# A nanobody on the helices of a Fido domain

The surface this nanobody covers is mostly helical, with small and hydrophobic side chains lying among arginines, glutamates and aspartates. It belongs to a bacterial Fido domain-containing protein, and the binder reaches it with its CDR loops and part of its framework.

The target sequence: MPDWDADSPRLQQNLRSVLRRIRDSARARELPTVEAARSWHAEMLTGLDLPGMRYAGAFRGEAGLEHAEVRVGRHLGVRAADVGATLTAFERVLHSAVTRLDELVPRDAALDADRIAAVLELCAWAHAEWIRIHPFVNGNGRTARLWANGLAMRYGLPPFVRLRPRPDDDDYGAAGEQAMLGNWGLTAAVFRRMLLRFLDEASQDT

The starting nanobody: QVQLVESGGGLVQPGRSLRLSCAASGYNIGDYFMAWYRQAPGKQRELVASIFIGGTTLYADSVKGRFTISRDNGKNTVYLQMNSLKPEDTAVYYCNVGDDNYWGQGTQVTVSS

The predicted pose of the binder on its target:
């Protein structure tokens, strides 16, 4: 399979367009939904001539994908038959979290260390849980990174998770393997380092 | 099914402390984030404190530095330690869990001389 994280000018253009839409939704504090993530996946693949394009925007377990199982290394994603219910549970937890975080981080609120820690926890949870579910036949990593960046931007953090190529942090791959087991602590640690590196690089340009 | 029982409210003088408890059943509080809300007479309900699944805590500006949310997963209980109480803290306090919009009965806190 081609490396979707490497060199496709069309994929890069599509990801910039999706990220722009996510930024606008985050700024407006629109309720984040799994249906929006379906649309990110569909747009990301628009105009690409690659195997599996007919499944753009389709979750496993839906028509044509009733038995599509996926594996990351030795770990199976959520069974196709259970993806729909598992995504409903993901969305329910996500909505509860953003509802409370919206109240505790009002628009234009200053970000102190506690607020940043809470936002990072949400970003890491959403990314890792999306990876564990693995709801698409492909493109789950980029979609998970879009979740993390969208939640970061909702609360005034930069989109600190590199979309393409994939993040080069030494533990990013291992964090994904732990996420498949339901353990998202390493994802949180990786994201803390990535945000600090992002902010350090930004401050050095002043 | 899911039950949340708040306790620990009462009448106290300004500057004193109270500790609220929220005992949960039918629910493993460690798998969800928990929150304390309060509602004063004539006001809308407001979020006071939250503890996230990973243990990160966050507070409303009006109580930061005075209130502490914590949990004991072994007792399936969430706490709100309220120090340096002010008359403005007078309200019914509720705990809440997840996206179920499930509430306890509330416990009255009255801060008055």
């Amino acid at each position: 399979m081609p490396d979707w994280d490497a060199d496709s000018p069309r994929l890069q253009q599509n990801l910039r367009s999706v990220l722009r839409r996510i930024r606008d939704s985050a700024r407006a504090r629109e309720l984040p939904t799994v249906e929006a993530a379906r649309s990110w996946h569909a747009e990301m693949l628009t105009g690409l001539d690659l195997p599996g394009m007919r499944y753009a925007g389709a979750f496993r377990g839906e028509a044509g994908l009733e038995h599509a199982e996926v594996r990351v290394g030795r770990h199976l994603g959520v069974r196709a038959a259970d993806v729909g219910a598992t995504l409903t549970a993901f969305e329910r937890v996500l909505h509860s979290a953003v509802t409370r975080l919206d109240e505790l981080v009002p628009r234009d609120a200053a970000l102190d260390a506690d607020r940043i820690a809470a936002v990072l926890e949400l970003c890491a949870w959403a990314h890792a849980e999306w990876i564990r579910i693995h709801p698409f036949v492909n493109g789950n990593g980029r979609t998970a990174r879009l979740w993390a960046n969208g939640l970061a931007m909702r609360y005034g953090l930069p989109p600190f998770v590199r979309l393409r190529p994939r993040p080069d942090d030494d533990d990013y791959g291992a964090a994904g393997e732990q996420a498949m087991l339901g353990n998202w602590g390493l994802t949180a640690a990786v994201f803390r380092r990535m945000l600090l590196r992002f902010l350090d690089e930004a401050s050095q340009d002043t | 099914q899911v039950q949340l029982v708040e306790s620990g409210g009462g009448l106290v003088q300004p500057g004193r402390s109270l500790r609220l408890s929220c005992a949960a059943s039918g629910y493993n509080i460690g798998d969800y984030f928990m929150a304390w809300y309060r509602q004063a007479p004539g006001k809308q309900r407001e979020l006071v404190a939250s503890i996230f699944i990973g243990g990160t805590t966050l507070y409303a500006d009006s109580v930061k530095g005075r209130f502490t949310i914590s949990r004991d997963n072994g007792k399936n209980t969430v706490y709100l330690q309220m120090n340096s109480l002010k008359p403005e803290d007078t309200a019914v306090y509720y705990c809440n869990v997840g996206d179920d919009n499930y509430w306890g009965q509330g416990t009255q806190v009255t801060v008055s001389s």

Every structure and outcome here comes from a computer prediction, and none is a laboratory measurement. Residues are numbered sequentially along each chain, without an antibody numbering scheme. Each design adds substitutions to the best binder so far, called the reference.

## CDR1 and CDR3

By the model's reckoning, N28T makes a much stronger binder than the starting nanobody. Neither Asn28 nor Thr28, in CDR1, holds a steady contact with the target, so any effect is presumably indirect. The binder's Leu47 gains a backbone hydrogen bond to the target's Glu103, while those to Glu121 from Ile53 and to Ser96 from Gly98 disappear. These shifts do not readily explain the gain. Thr28 carries forward.

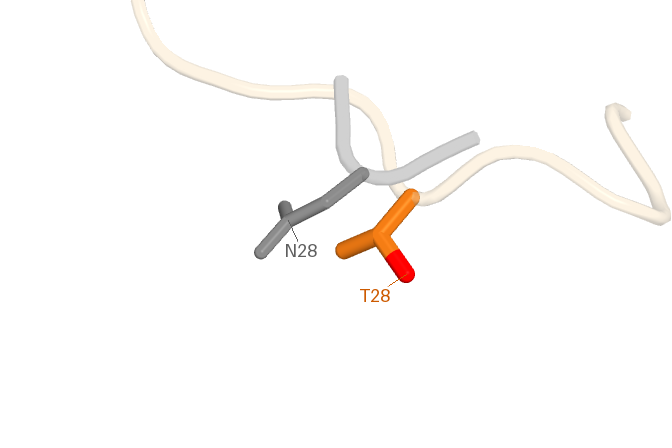
N28T has no target residue near enough to draw; in the close-ups, old side chains are gray, new ones orange and target residues blue. Dashes in these pictures mark polar contacts in a single prediction; only those that persist from model to model count as bonds in the text.

With N96Q and D100E in CDR3, affinity is estimated to be higher than the reference's. The binder's Gln96 keeps the hydrogen bond that asparagine made to the target's Arg100. Its Glu100 keeps the salt bridge to the target's Arg92 and now also rests against that arginine. Each side chain grows by a methylene, which may improve its reach, but their contributions cannot be separated. Both are kept.

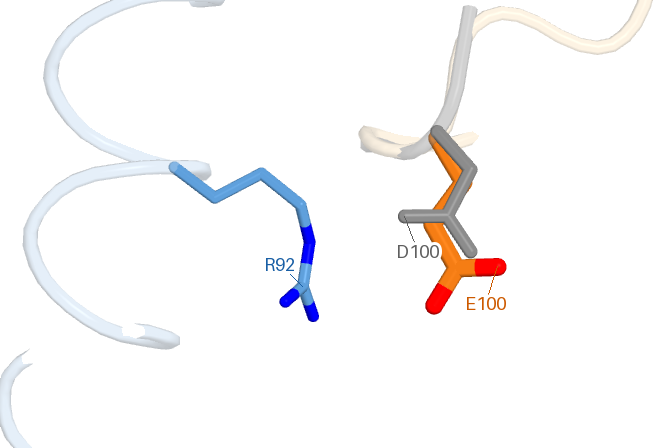
D100E beside the target's Arg92.

## The loops facing Glu121 and Arg92

The pair G54N and E100L falls far short of the reference in the prediction. In the reference, the backbone of CDR2's Gly54 hydrogen-bonds to the target's Glu121, and Glu100 pairs with Arg92. Asparagine may crowd the first site, and leucine cannot form a salt bridge at the second. The model finds no reliable placement for this variant, so either could be responsible.

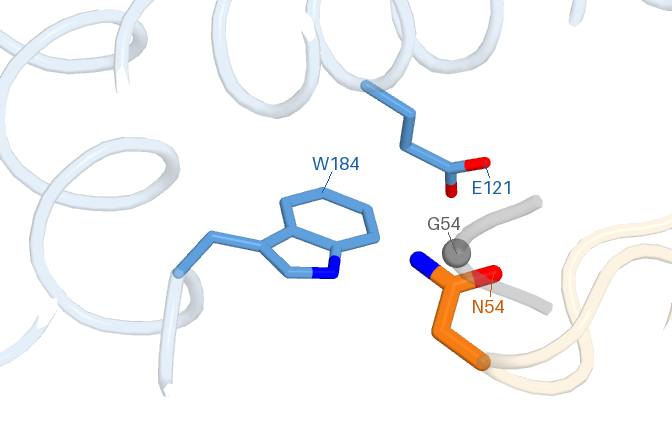
G54N near the target's Glu121 and Trp184, with the variant laid onto the earlier design's pose.

The model sees F33Y with G55Q as a much weaker binder. CDR1's Phe33 normally lies across the target's Val93, Ser96, Ala97 and Arg100, while Gly55 only grazes Glu121. An added hydroxyl or a new side chain in CDR2 might disturb the fit, but the binding position is again too uncertain to tell.

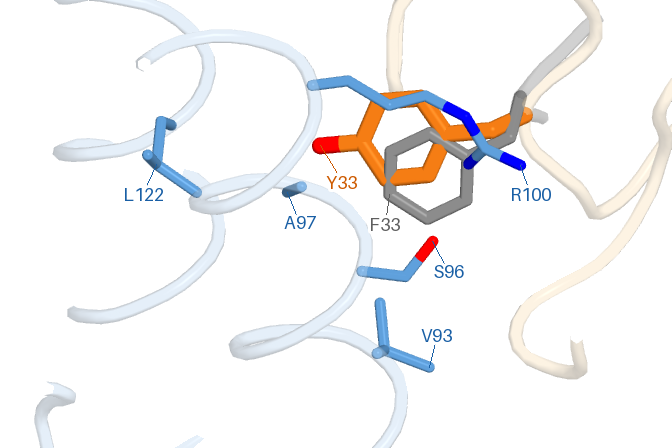
F33Y with the target's Val93, Ser96, Ala97, Arg100 and Leu122.

Estimated affinity for G54W is far below that of the reference. The tryptophan meets the target's Leu122, Trp125 and Trp184, seemingly good company for an aromatic ring. However, the backbone bond to Glu121 is lost, and the binder's Phe52 leaves Ala97 and Ala118. The bulk probably displaces CDR2, at a cost that the new contacts do not repay.

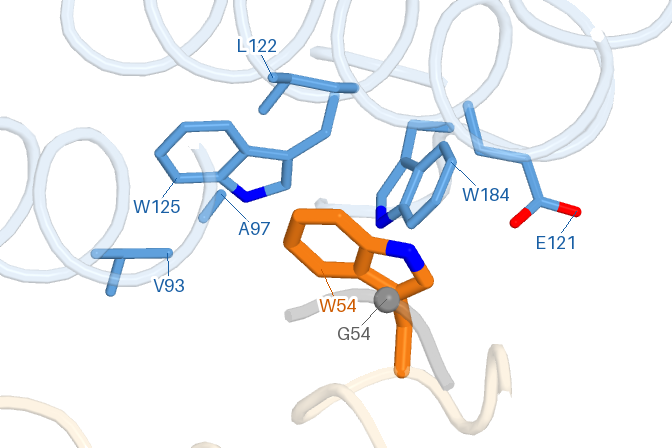
G54W among the target's Glu121, Leu122, Trp125 and Trp184, with the old binder laid onto the new pose.

D99N is predicted to underperform the reference by a wide margin. CDR3's Asp99 forms a salt bridge with the target's Arg92, touches Val93 and makes a backbone hydrogen bond with Ser96. Asparagine, similar in shape but neutral, retains only the Val93 contact, and neighboring Glu100 no longer rests against Arg92. The charge may help seat this whole stretch of loop.

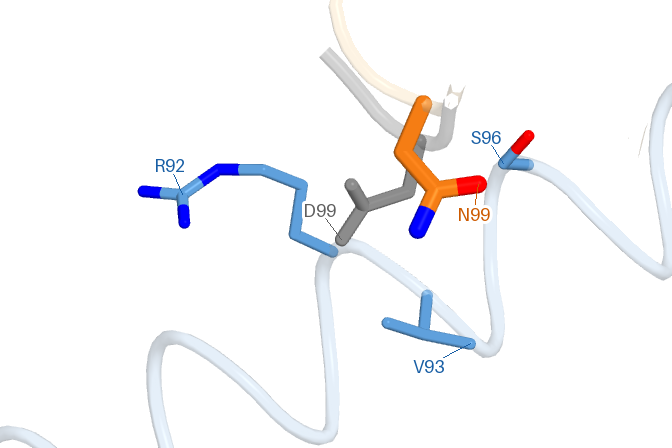
D99N next to the target's Arg92, Val93 and Ser96.

As modelled, G54S with T56L binds much more weakly than the reference, and no dependable binding position emerges. The binder's Thr56 ordinarily touches the target's Asp114 and hydrogen-bonds to Glu121 through both backbone and side chain. Leucine lacks the hydroxyl for that job, while serine replaces the flexible glycine. Either change could loosen the hold on Glu121.

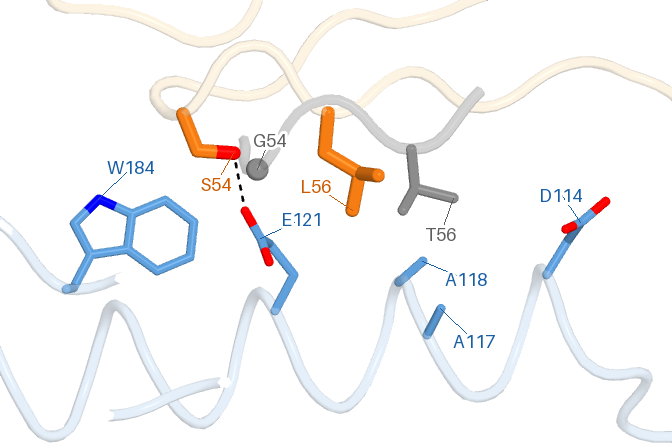
T56L and G54S near the target's Asp114, Ala117, Ala118, Glu121 and Trp184.

## Around Arg100 and behind the contact surface

For I29V with Q96N, the affinity estimate is far lower than the reference's. Position 29 in CDR1 has no steady target contact with either side chain, and Asn96 still hydrogen-bonds to the target's Arg100. Elsewhere, the binder's Leu47 loses its bond to Glu103 and Phe52 leaves Ala97. Contacts at the substituted positions do not account for the drop.

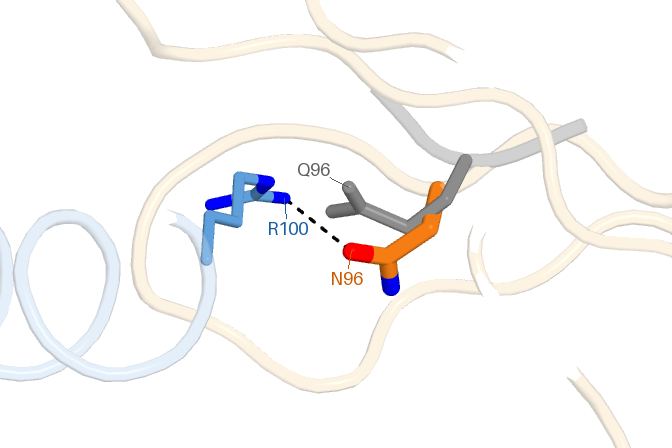
Q96N beside the target's Arg100.

Set against the reference, F33Y with D99L does far worse in the prediction. The binder's Tyr33 keeps the target's Ala97 and Arg100 but loses Val93 and Ser96. Leu99 merely brushes the residues that aspartate held, with no salt bridge or hydrogen bond. Since D99N alone is costly, losing the aspartate could be enough, and the tyrosine's share remains unknown.

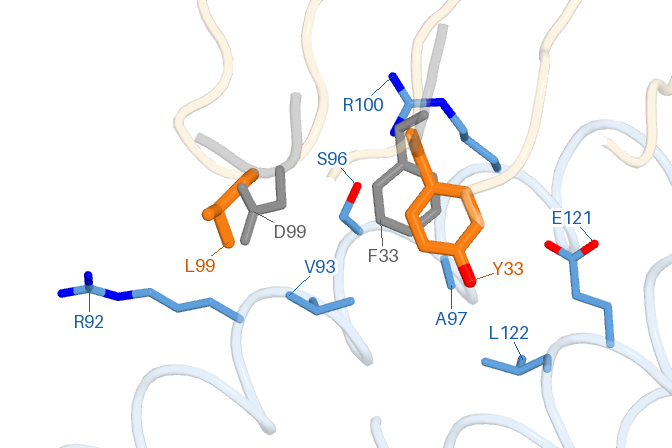
F33Y and D99L with nearby target residues, including Arg92, Val93, Ser96, Ala97 and Arg100.

The model rates M34S with T57D a stronger binder than the reference. Position 34 in CDR1 makes no steady target contact before or after, and position 57 in CDR2 only skims the target's Asp114 as either threonine or aspartate. The contacts offer no explanation for the gain. Both substitutions join the reference.

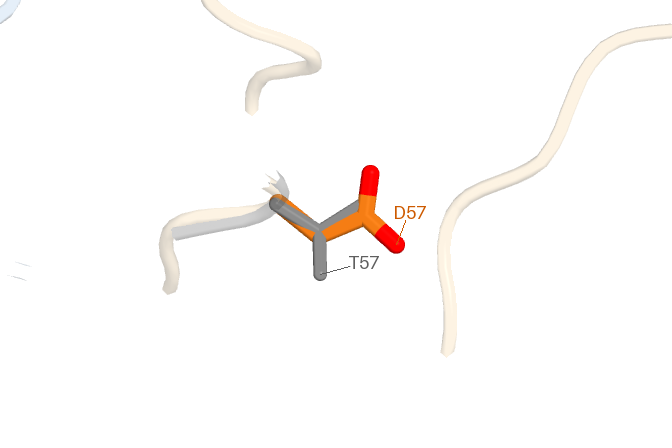
T57D, with no target residue close enough to draw.

## The middle of the interface and its CDR3 edge

On this updated reference, G54W has a much lower estimated affinity. The ring reaches the target's Ala97, Glu121, Leu122, Trp125 and Trp184, but the backbone bond to Glu121 again disappears. The binder's Ile53 also lifts off Glu121, and Phe52 off Ala118. Close seating of the loop appears to matter more than extra hydrophobic surface.

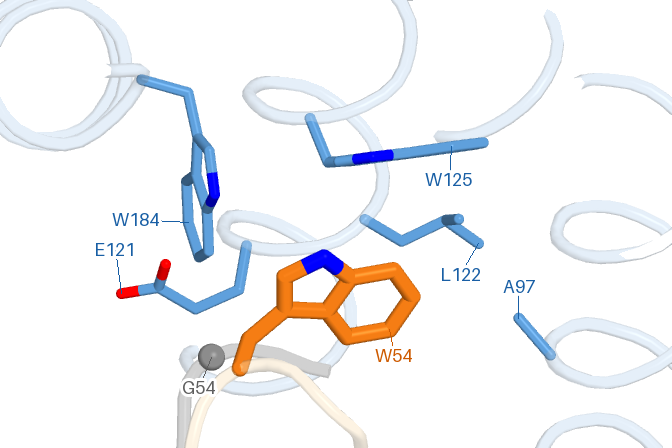
G54W with the target's Ala97, Glu121, Leu122, Trp125 and Trp184.

F33L with G98D is predicted to underperform the reference. The binder's smaller Leu33 retains the target's Ser96 and Ala97 but gives up Val93 and Arg100. Where Gly98 only grazed Arg100, Asp98 makes a backbone hydrogen bond to Ser96, yet adjacent Asp99 loses Arg92 and Val93. Reduced coverage at position 33 or a shifted CDR3 could explain the decline.

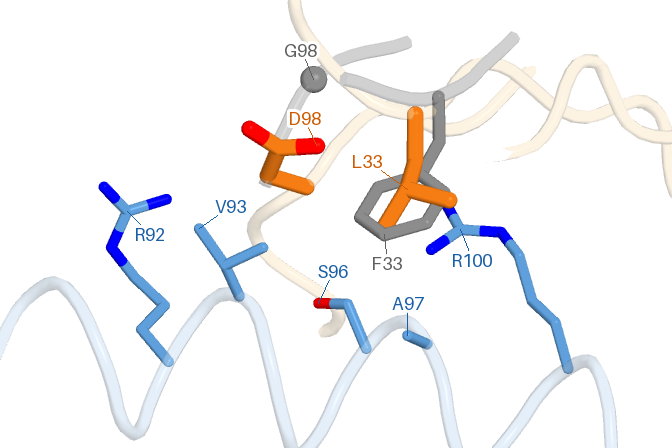
F33L and G98D near the target's Arg92, Val93, Ser96, Ala97 and Arg100.

By the model's account, Q96N alone binds about as well as the reference. Both amides hydrogen-bond to the target's Arg100, so length seems unimportant here. That points tentatively to D100E for the earlier paired gain and to I29V for the earlier paired loss, although those designs had different backgrounds. The reference keeps Gln96.

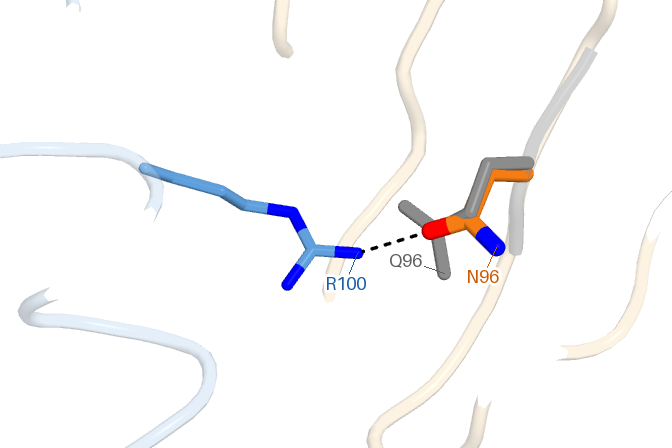
Q96N and the target's Arg100.

Q96N with N101R gives an estimated affinity close to the reference's. Asn96 again holds the target's Arg100. In CDR3, where Asn101 had no steady contact, Arg101 now lies against the target's Arg92, bringing like charges together, and Asp99 loses Arg92 and Val93. Added packing may offset this, and the result suggests that Asp99's value goes beyond its salt bridge. Neither substitution is kept.

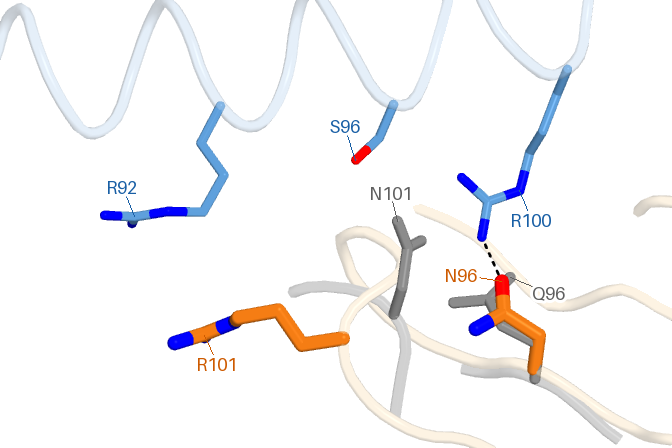
Q96N and N101R with the target's Arg92, Ser96 and Arg100.

## CDR2 against the Glu121 helix

In the prediction, I53P trails the reference by a long way. The binder's Ile53 nestles against the target's Glu121, Trp125 and Trp184, whereas proline makes only glancing contact with Trp184. Gly54 and Thr56 both lose their backbone bonds to Glu121. Proline's constrained ring probably reshapes the loop as well as removing hydrophobic contact.

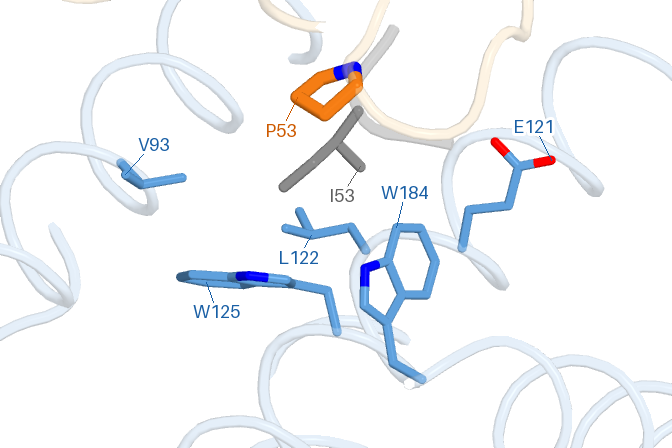
I53P near the target's Glu121, Leu122, Trp125 and Trp184.

The model reckons G54W with Q96N a much weaker binder than the reference. Asn96 preserves the bond to the target's Arg100, while Trp54 again trades the Glu121 backbone bond for contact with Leu122, Trp125 and Trp184. Both substitutions have been tried singly on this reference, and those results implicate the tryptophan.

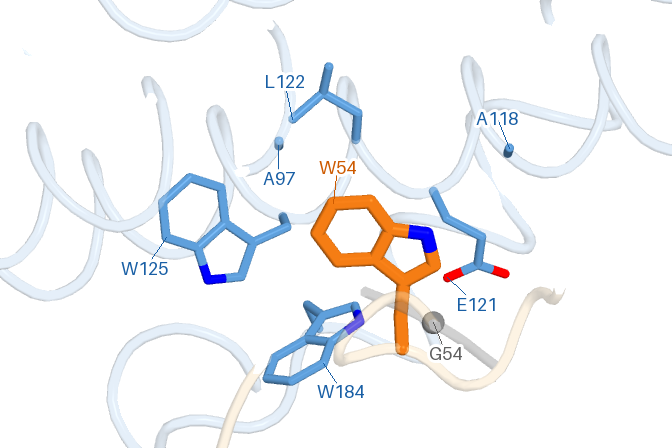
G54W with the target's Ala118, Glu121, Leu122, Trp125 and Trp184.

The affinity of Y32W with T56N is estimated to be far lower than the reference's. CDR1's Trp32 touches the target's Val93, just as tyrosine did. Asn56 sits against Ala117 and Ala118 but loses threonine's hydrogen bonds to Glu121, and Gly54's bond goes too. This makes T56N the likelier cause, though it is not tested alone.

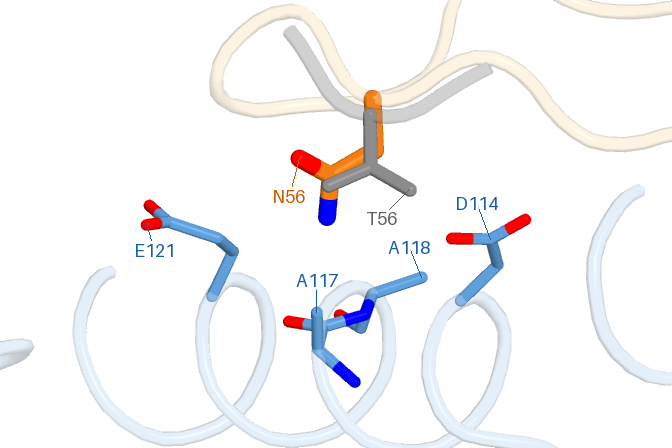
T56N near the target's Asp114, Ala117, Ala118 and Glu121.

## What this surface asks of a binder

The best design carries N28T, M34S, T57D, N96Q and D100E. It is predicted to bind far better than the start, with a confidently modelled interface.

Its sequence: QVQLVESGGGLVQPGRSLRLSCAASGYTIGDYFSAWYRQAPGKQRELVASIFIGGTDLYADSVKGRFTISRDNGKNTVYLQMNSLKPEDTAVYYCQVGDENYWGQGTQVTVSS

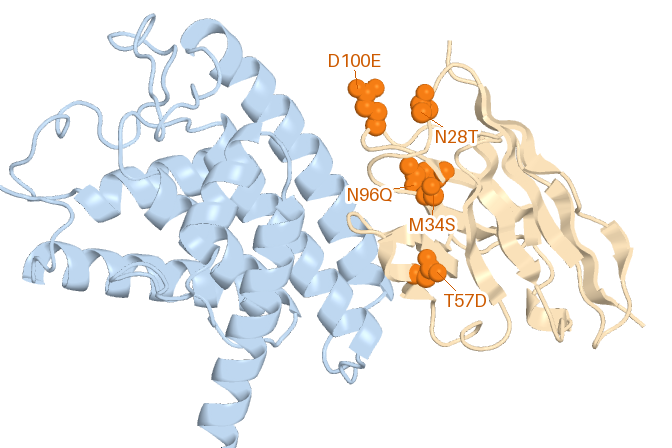
The whole final complex, with the target pale blue, the binder pale orange and side chains that differ from the start as orange spheres.

The predictions favor a CDR2 seated closely on the target's Glu121, with hydrophobic Ile53 against Trp125 and Trp184, glycine at 54 and a hydrogen-bonding threonine at 56. In CDR3, they favor acidic side chains at 99 and 100 facing the target's Arg92, and either amide at 96 for its Arg100. Phenylalanine at 33 covers the patch around the target's Ala97, and no design replacing it does as well, though each has a second change.

The binder's Leu47, Phe52 and Leu58 supply further hydrophobic contact, while its Asp61 and Lys64 pair with the target's Arg115 and Asp112. These positions are never varied, so their importance is inferred from the structure alone.

The modelled results argue against bulk at 54, proline at 53 and a neutral residue at 99. They also favor exploring positions with little or no target contact, where substitutions such as N28T can bring a large predicted gain.